Reshaping an antibody Fv against a Fibrobacteraceae core-binding domain protein

The starting design is an antibody Fv, made of a VH and a VL chain, that sits across helices and neighboring loops of its target, a core-binding (CB) domain-containing protein from Fibrobacteraceae. Every structure, gain, loss and neutral result here is a computational estimate rather than a measurement.

Starting design: VH: EVKLQESGPSLVKPSQTLSLTCSVTGDSVTSNGWSWIRQFPGNRLEYMGFVIPNGNIIYNPSLKSRISITRDTSKNQYYLDLNSVTTEDTAVYYCANTALQYWGQGTTVTVSS VL: DIELTQSPATLSVTPGNSVSISCRASQSLSDFPAMQEVFWYQQKSHESPRLLIKYAGYLASGIPSRFSGSGSGTDFTLSINSVETEDLAVYFCQQTYNLHFTFGGGTKLEIK

Target: MPQKSWSKAEEYIFSFLCIKQYVVPSLTVEEFLDFAQKSLPRLSKSSLKAKLSNVKHLLDSQKISNTIPLKPLRNFSKTNEDAIKDLIESFKLR

In silico complex, binder last:
């Protein structure tokens, strides 16, 4: 199936879930993707995984040390970037 | 397998600083989040604070003026310092990862003159 | 602080019967319907707590299937189907909704 475009709300929700999982790492990557899909049922697991790779890139570029076991991908959206930056400040990761 | 072990004194006098060490094996102290929890007489649990993998620390606000959590990457250890203790700080102290999947055995600390 | 109220404080059961333990939060523990930020722990005498349930309903690795969790919003339940004598313990709920994690007061399960 073709990947559907993400809404701004979906990008913020997923960014929040990623930062929360970073702060309280309670799930494996596969468990996290299954969990996130319950909050974002319109999006495929492959789409969620690709977005997590974007989040890894964004955390790396902000020098937030992380162990996300995915190759970073640079094709992040502006909303994803803005959400991650805001959440980094809100969770005091810097 | 990740293993955690607390160490430190079992008796501390009021007004002194309680200092505990957690030794981590099976994971790097910088690869996970790590926490201190205590259990009072009567079973009540309190989450004291944790260090995030990037080194930033989140403290329980009720303890924020008295608590310090630090880590030493060369020894693969992290630490609790609790200042100005009273008898109300008598508890079993646990180290654990932030998600509380791996726990140390716990160490009993009594605050008494 | 988010308060978690567990009930009952003590529960006595004959092996083979089923029990439920309640955890009520002072505010909703979910911003999203699928994300219920409650964890459950078992603590046997002279042992460290043991993780049973993640996110209200996800069984932790190695935990017997007779344990289950449910609930949403402010009301959460740990269920033990067909209690065994080894289940003698104190059970705690915990919230992770905010970064000031809090525990319930515990429920002691006794075996008749």
């Amino acid at each position: 199936m073709p990947q559907k475009s993400w809404s701004k709300a979906e990008e913020y929700i997923f960014s929040f879930l990623c930062i929360k999982q970073y702060v309280v790492p309670s799930l494996t990557v596969e468990e996290f993707l299954d969990f996130a899909q319950k909050s974002l049922p319109r999006l495929s697991k492959s789409s969620l995984k690709a977005k997590l790779s974007n989040v890894k890139h964004l955390l790396d570029s902000q020098k937030i040390s992380n162990t996300i076991p995915l190759k970073p991908l640079r094709n992040f959206s502006k909303t994803n970037e803005d959400a991650i930056k805001d959440l980094i400040e809100s969770f005091k990761l810097r | 397998e990740v293993k955690l072990q607390e160490s430190g004194p079992s008796l501390v006098k009021p007004s002194q600083t309680l200092s505990l060490t957690c030794s981590v094996t099976g994971d790097s102290v910088t690869s996970n989040g790590w926490s201190w929890i205590r259990q009072f007489p009567g079973n009540r649990l309190e989450y004291m604070g944790f260090v995030i993998p990037n080194g930033n620390i989140i403290y329980n606000p009720s303890l924020k003026s008295r608590i310090s959590i630090t880590r030493d990457t060369s020894k693969n250890q992290y630490y609790l310092d609790l200042n100005s203790v009273t008898t109300e700080d008598t508890a079993v102290y646990y180290c654990a990862n932030t998600a509380l999947q791996y726990w140390g055995q716990g160490t009993t600390v009594t605050v008494s003159s | 602080d988010i308060e978690l109220t567990q009930s009952p404080a003590t529960l006595s059961v004959t092996p083979g019967n089923s029990v439920s333990i309640s955890c009520r939060a002072s505010q909703s523990l979910s911003d999203f319907p699928a994300m219920q930020e409650v964890f459950w722990y078992q603590q046997k005498s002279h042992e460290s707590p043991r993780l049973l349930i993640k996110y209200a309903g996800y069984l932790a690795s190695g935990i017997p299937s007779r344990f289950s969790g449910s609930g949403s919003g402010t009301d959460f339940t740990l269920s033990i189907n067909s209690v065994e004598t080894e289940d003698l313990a104190v059970y705690f709920c915990q919230q992770t909704y905010n970064l000031h994690f809090t525990f319930g007061g515990g429920t002691k399960l006794e075996i008749k």

Numbering runs sequentially along each chain, not by an antibody scheme. Binder residues carry a VH or VL label, and unlabeled residues are the target's.

CDR-H2 lies against Tyr22 and Val23 and hydrogen-bonds to the target's tail at Lys92 and Leu93, while CDR-H3 meets the loop from Val24 to Ser26. CDR-L1 and CDR-L2 cover a hydrophobic surface that includes Phe16, Leu17 and Phe35, and CDR-L3 reaches Lys20, Val24 and Phe91. Salt bridges join VL Glu37 to Lys20 and VL Lys54 to Glu31. Each round starts from the best design so far and is compared with it.

Q: VH Thr98 touches Val24, and VL Leu99 rests against Phe91. What happens with VH T98M and VL L99R together?

A: The result is a large predicted loss, so the starting design stays. The variant cannot be placed reliably on the target, leaving its contacts unknown. A charged arginine may suit Phe91 poorly, or the longer methionine may crowd Val24, but the two effects cannot be separated.

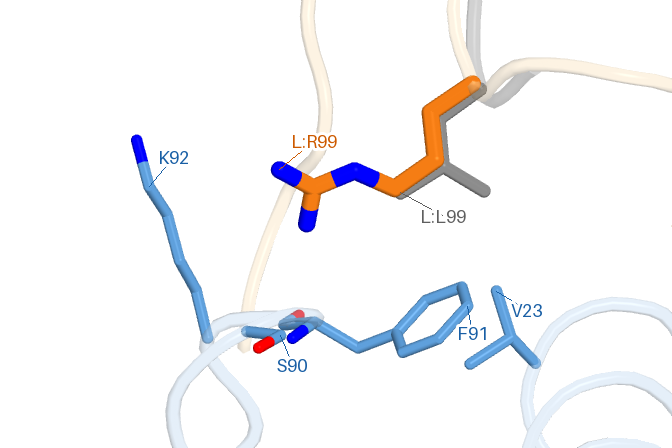
VL L99R is overlaid on the earlier design's pose, with the old side chain gray, the new one orange, and target Val23, Phe91 and Lys92 blue. Each close-up shows one of several predicted models, with close polar atoms joined by dashes; a bond that most other predictions lack is treated as absent in the text.

Q: VH Ile52 contacts Tyr22, Val23 and Leu93. What does moving its branch point with VH I52L do?

A: The swap is predicted to boost binding and is carried forward. VH Leu52 touches only Val23, but VH Ala99 gains contact with Val24 and Pro25. Meanwhile VH Thr98 leaves Val24, and VL Tyr55 loses its hydrogen bond to Ser26. Removing a branch next to the backbone may let the loops settle better, though the contacts give no clear explanation.

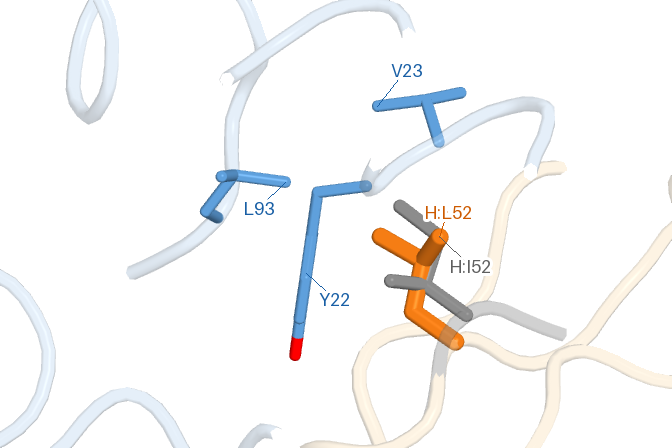
VH I52L is shown with target Tyr22, Val23 and Leu93.

Q: VH Asn56 hydrogen-bonds to the Lys92 backbone and leans on Leu93. How does VH N56V fare?

A: It is computed to be neutral and is not adopted. Valine gives up the hydrogen bond but lies against Leu93 and Arg94, so nonpolar contact plausibly makes up the difference.

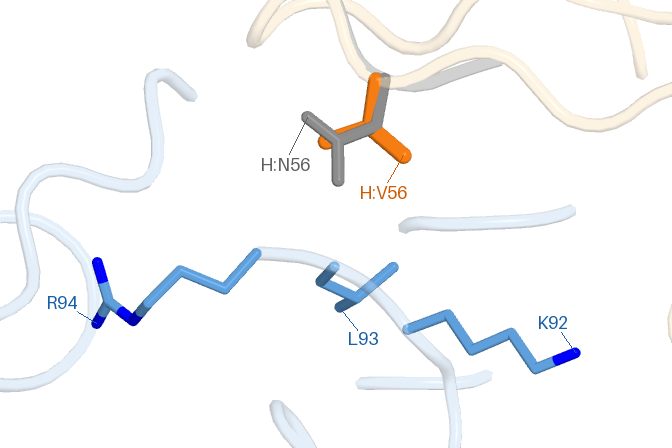
VH N56V appears beside target Lys92, Leu93 and Arg94.

Q: VL Leu99 is CDR-L3's contact with Phe91. What follows from VL L99P?

A: Proline is predicted to destabilize the complex severely, and leucine stays. No dependable binding geometry emerges. Proline restricts the backbone and has less reach than leucine, so it may distort the loop or leave Phe91 uncovered.

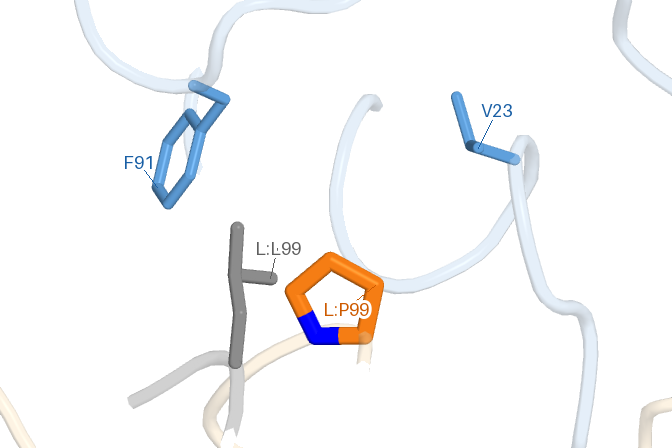
VL L99P is drawn with target Val23 and Phe91.

Q: In CDR-L2, VL Tyr55 lies against Leu27 and Phe35. What is the effect of VL Y55M?

A: This swap is computed to be unfavorable and is dropped. Methionine reaches the same residues and VL Tyr58 picks up contacts, but hydrogen bonds from VH Asn54 to Tyr22 and from VH Gln101 to Ser26 disappear. The rigid aromatic ring may help position the whole Fv in a way a flexible side chain cannot.

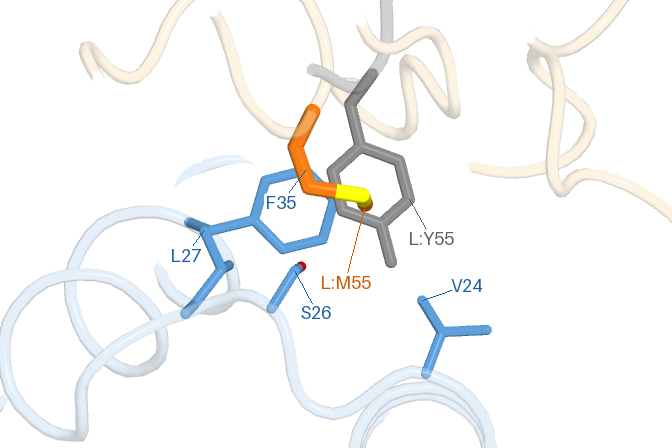
VL Y55M is shown among target Ser26, Leu27 and Phe35.

Q: VH Leu52 touches Val23, VH Asn56 meets Lys92 and Leu93, and VL Glu37 pairs with Lys20. What comes of combining VH L52I, VH N56R and VL E37D?

A: Together they give a predicted loss, and none is kept. VH Ile52 touches Leu93 instead of Val23, VH Arg56 keeps the Lys92 hydrogen bond and adds Arg94, and VL Asp37 retains the salt bridge. VH Ala99 loses Val24 and Pro25. Undoing the earlier leucine swap is a plausible cause, although this round does not isolate it.

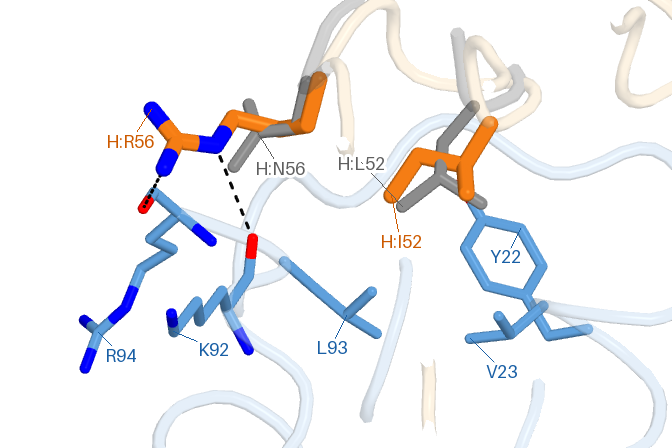
VH N56R and VH L52I appear with target Tyr22, Val23, Lys92, Leu93 and Arg94.

Q: VL Phe32 covers Ile13 and Phe16, while VL Tyr58 contacts Phe35 and Lys38. How does the design respond to VL F32I with VL Y58L?

A: The pair is predicted to stabilize the complex, and both join the best design so far. VL Ile32 sits against Phe16 and Leu17, and VL Leu58 keeps Phe35 while letting go of Lys38. Smaller aliphatic side chains may fit these hydrophobic helix faces more comfortably than rings do, but neither swap can be credited alone.

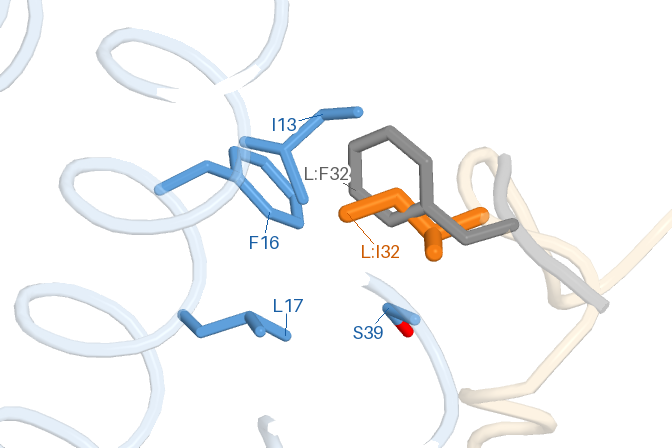
VL F32I is shown near target Ile13, Phe16 and Leu17.

Q: VH Asn32 grazes Pro25, VH Gly33 has no consistent target contact, and VH Thr98 only brushes Val23 and Pro25. What do VH N32D, VH G33N and VH T98G do?

A: They are predicted to diminish binding sharply and are discarded. The modelled placement is too uncertain to read contacts from. Residues with little direct contact may still shape CDR-H1 and CDR-H3, and removing one glycine while adding another could disturb both loops.

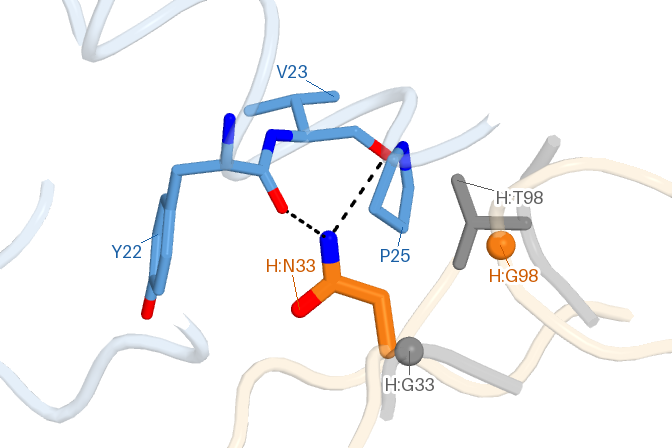
VH G33N and VH T98G are drawn with target Tyr22, Val23 and Pro25.

Q: VL Thr96 hydrogen-bonds through its backbone to Lys20 and touches Val24. What changes with VL T96I?

A: Predicted binding is essentially unchanged, so threonine remains. Isoleucine makes the same contacts, probably because it is similarly branched and the hydrogen bond does not use the side chain.

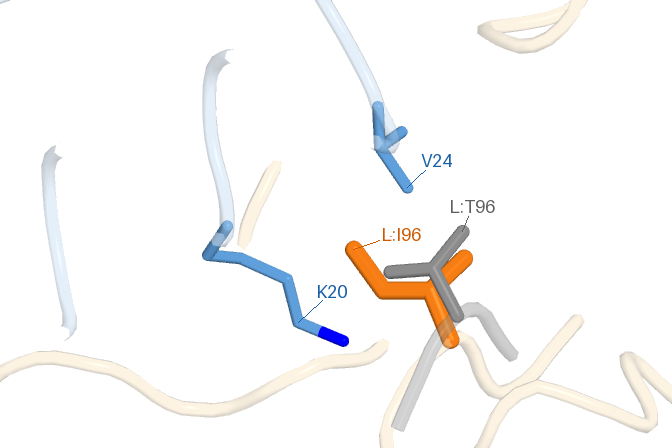
VL T96I appears beside target Lys20 and Val24.

Q: VH Leu52 now contacts Tyr22 and Val23, VL Ala34 meets Lys38 and Ser39, and VL Phe39 rests on Ser26. What results from VH L52P, VL A34I and VL F39K?

A: The combination is computed to be strongly unfavorable and is set aside. It yields no trustworthy arrangement of the complex. Proline could bend CDR-H2, isoleucine could crowd the target helix, or lysine could bury a charge near Ser26.

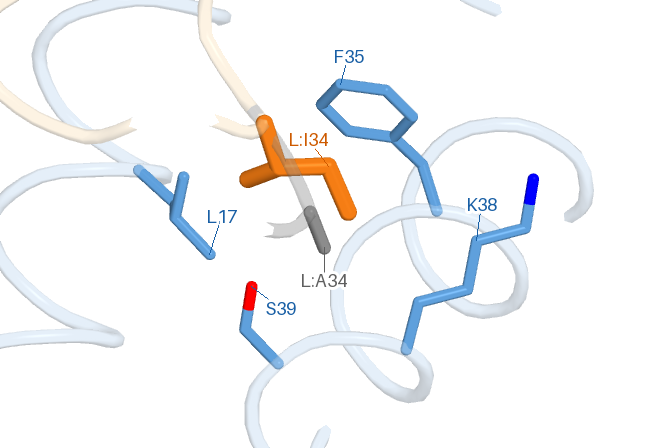
VL A34I is shown with target Leu17, Phe35, Lys38 and Ser39.

Q: VH Pro53 touches Tyr22, VH Gln101 hydrogen-bonds to the Ser26 backbone, and VL Ile32 contacts Phe16 and Leu17. How do VH P53F, VH Q101G and VL I32F fare?

A: A large predicted loss leaves the best design so far unchanged. VH Phe53 reaches Tyr22, Ser65 and Asn66, VH Gly101 makes no lasting contact, and VL Phe32 returns to Ile13 and Phe16. Other contacts form around Ser26, but VH Leu52 leaves Val23 and VH Asn54 loses its bond to Tyr22. The bulky ring may displace CDR-H2, though either other swap could contribute.

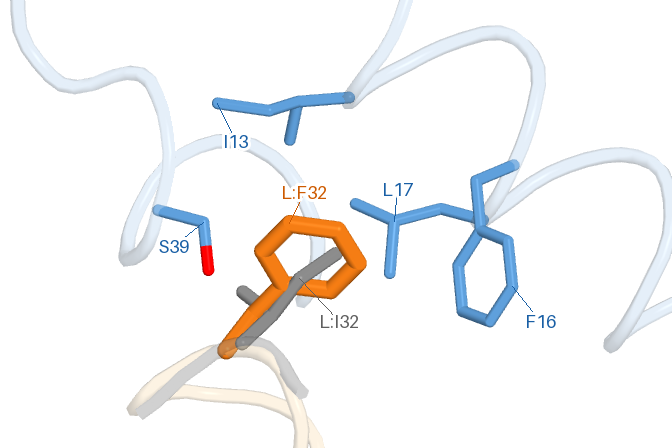
VL I32F is drawn near target Ile13, Phe16 and Leu17.

Q: VH Pro53 sits against Tyr22, VH Asn56 meets Lys92 and Leu93, and VL Pro33 has no regular partner on the target. What happens with VH P53I, VH N56V and VL P33A?

A: This set is computed to be favorable, and all three are carried forward. VH Ile53 keeps Tyr22, and VH Val56 lies along Leu93 and Arg94. VL Ala33 touches Leu17 and hydrogen-bonds through its backbone to Ser39, while VL Asp31 reaches Phe16. Since VH N56V was neutral earlier, replacing one or both prolines may be what helps, by freeing the loops to fit.

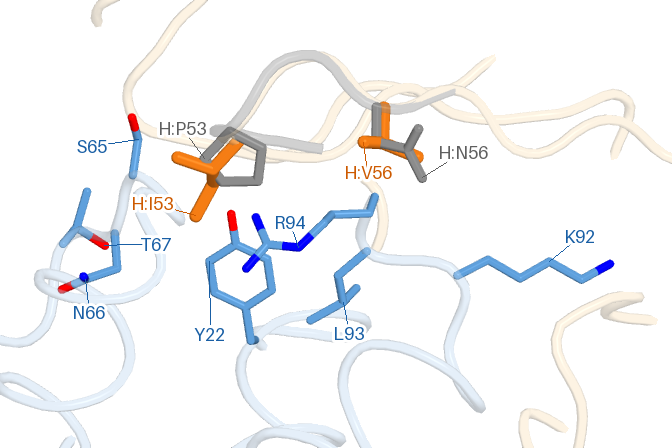
VH N56V and VH P53I appear with target Tyr22, Ser65, Lys92, Leu93 and Arg94.

Q: VH Ser31 lightly brushes Thr67, and VH Ala99 touches Ser26. What is the effect of VH S31G with VH A99P?

A: The computed effect is neutral, and neither is kept. VH Gly31 remains marginal, while VH Pro99 adds contact with Pro25. Ser26 gains a hydrogen bond from VL Tyr55 but loses the one from VH Gln101, so the changes may cancel.

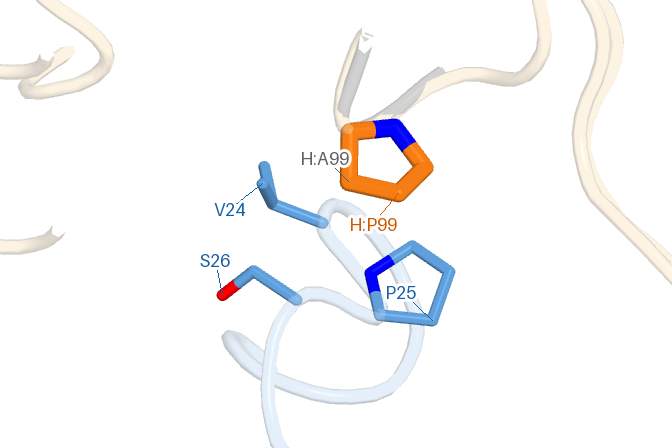
VH A99P is shown beside target Val24, Pro25 and Ser26.

Q: In the best design so far, VH Leu52 contacts Val23. What does VH L52F do?

A: Neither a gain nor a loss is predicted, and leucine stays. Phenylalanine spans Tyr22, Val23 and Leu93. The site seems to have room for a ring, but touching more residues need not improve a design.

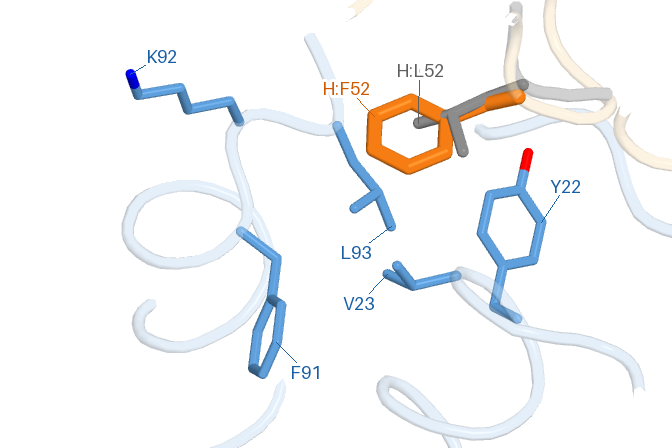
VH L52F is drawn among target Tyr22, Val23 and Leu93.

Q: VH Ile53 touches Tyr22, VH Val56 touches Leu93 and Arg94, and VH Ala99 touches Ser26. What follows from VH I53V, VH V56N and VH A99S?

A: Predicted binding holds level, so the swaps are not adopted. VH Val53 keeps Tyr22, VH Asn56 trades Arg94 for the Lys92 hydrogen bond, and VH Ser99 spreads over Val24 to Ser26, bonding to the Pro25 backbone. The new bonds may only repay the cost of taking polar groups out of water.

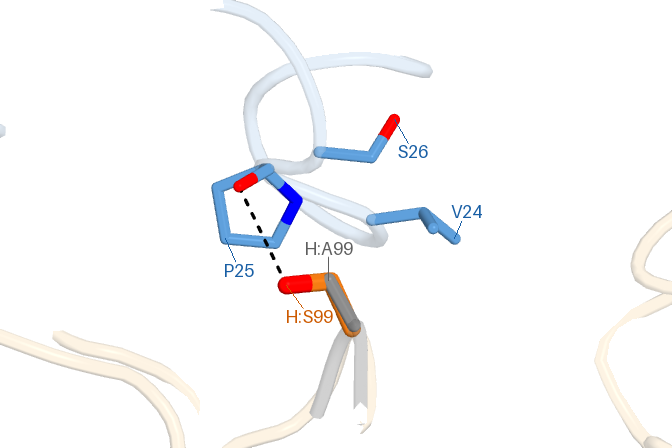
VH A99S appears with target Val24, Pro25 and Ser26.

Q: With VH Ile53 resting against Tyr22, how does VH I53V fare alone?

A: It is computed to make no real difference, and isoleucine remains. Valine contacts Tyr22 and also Ser65, which suggests that isoleucine's extra carbon is dispensable.

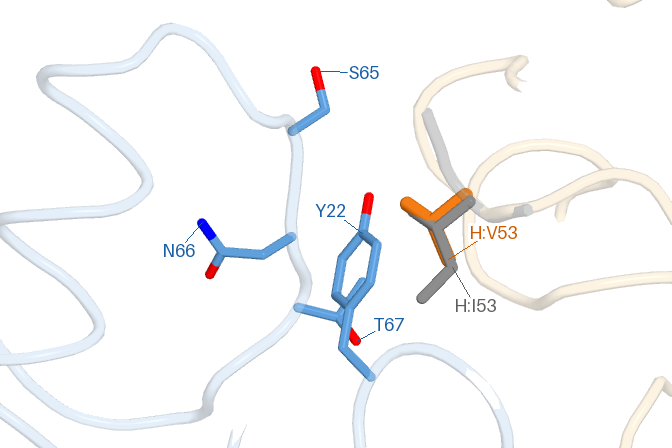
VH I53V is shown near target Tyr22, Ser65, Asn66 and Thr67.

Q: VL Glu37 lies along Lys20 and forms a salt bridge with it. What does VL E37D do alone?

A: The prediction is again neutral, and glutamate stays. The shorter aspartate loses the side-by-side contact but keeps the salt bridge, so charge appears to matter more than length.

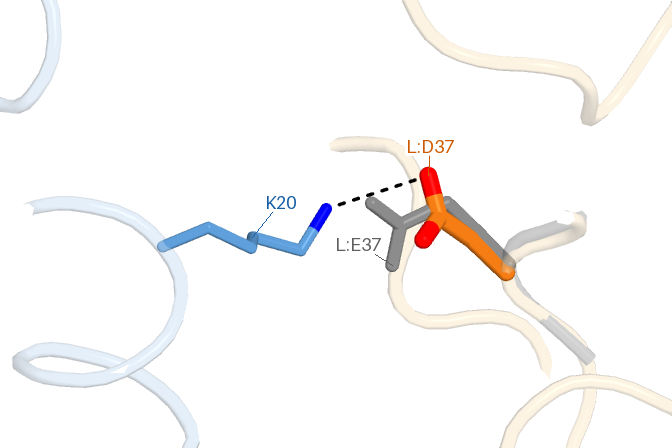
VL E37D is drawn with target Lys20.

The overall best design carries I52L, P53I and N56V in VH, and F32I, P33A and Y58L in VL. It shows a large predicted gain over the start, and its interface is modelled with confidence.

Best design: VH: EVKLQESGPSLVKPSQTLSLTCSVTGDSVTSNGWSWIRQFPGNRLEYMGFVLINGVIIYNPSLKSRISITRDTSKNQYYLDLNSVTTEDTAVYYCANTALQYWGQGTTVTVSS VL: DIELTQSPATLSVTPGNSVSISCRASQSLSDIAAMQEVFWYQQKSHESPRLLIKYAGLLASGIPSRFSGSGSGTDFTLSINSVETEDLAVYFCQQTYNLHFTFGGGTKLEIK

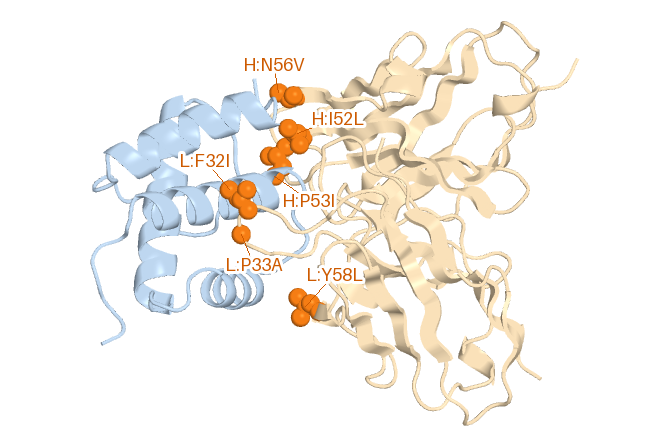
The whole final complex is shown with the target pale blue, the binder pale orange, and side chains that differ from the start as orange spheres.

For this target, the predictions favor hydrophobic cover of the helical surface around Phe16, Leu17 and Phe35. The best design supplies it with nonaromatic side chains at VL Ile32, VL Ala33 and VL Met35, plus VL Tyr55, where the ring is preferred to methionine. Against Tyr22 and Val23, they favor leucine over isoleucine at VH 52, with phenylalanine matching leucine, and accept isoleucine or valine at VH 53. At the target's tail, VH 56 can be either a hydrogen-bonding asparagine or a nonpolar valine.

The modelled interface also keeps leucine at VL 99 against Phe91, an acidic side chain at VL 37 for Lys20, and VL Lys54 opposite Glu31, along with hydrogen bonds from VH Asn54 to Tyr22 and from VH Gln101 to Ser26. The clearest swaps to avoid are VL L99P and VL Y55M. The predictions also suggest caution with positive charge at VL 39 or VL 99, proline at VH 52, added bulk at VH 53 or VL 34, and changes at VH 32, VH 33, VH 98 or VH 101, although these appear only in combinations and their individual effects are unknown.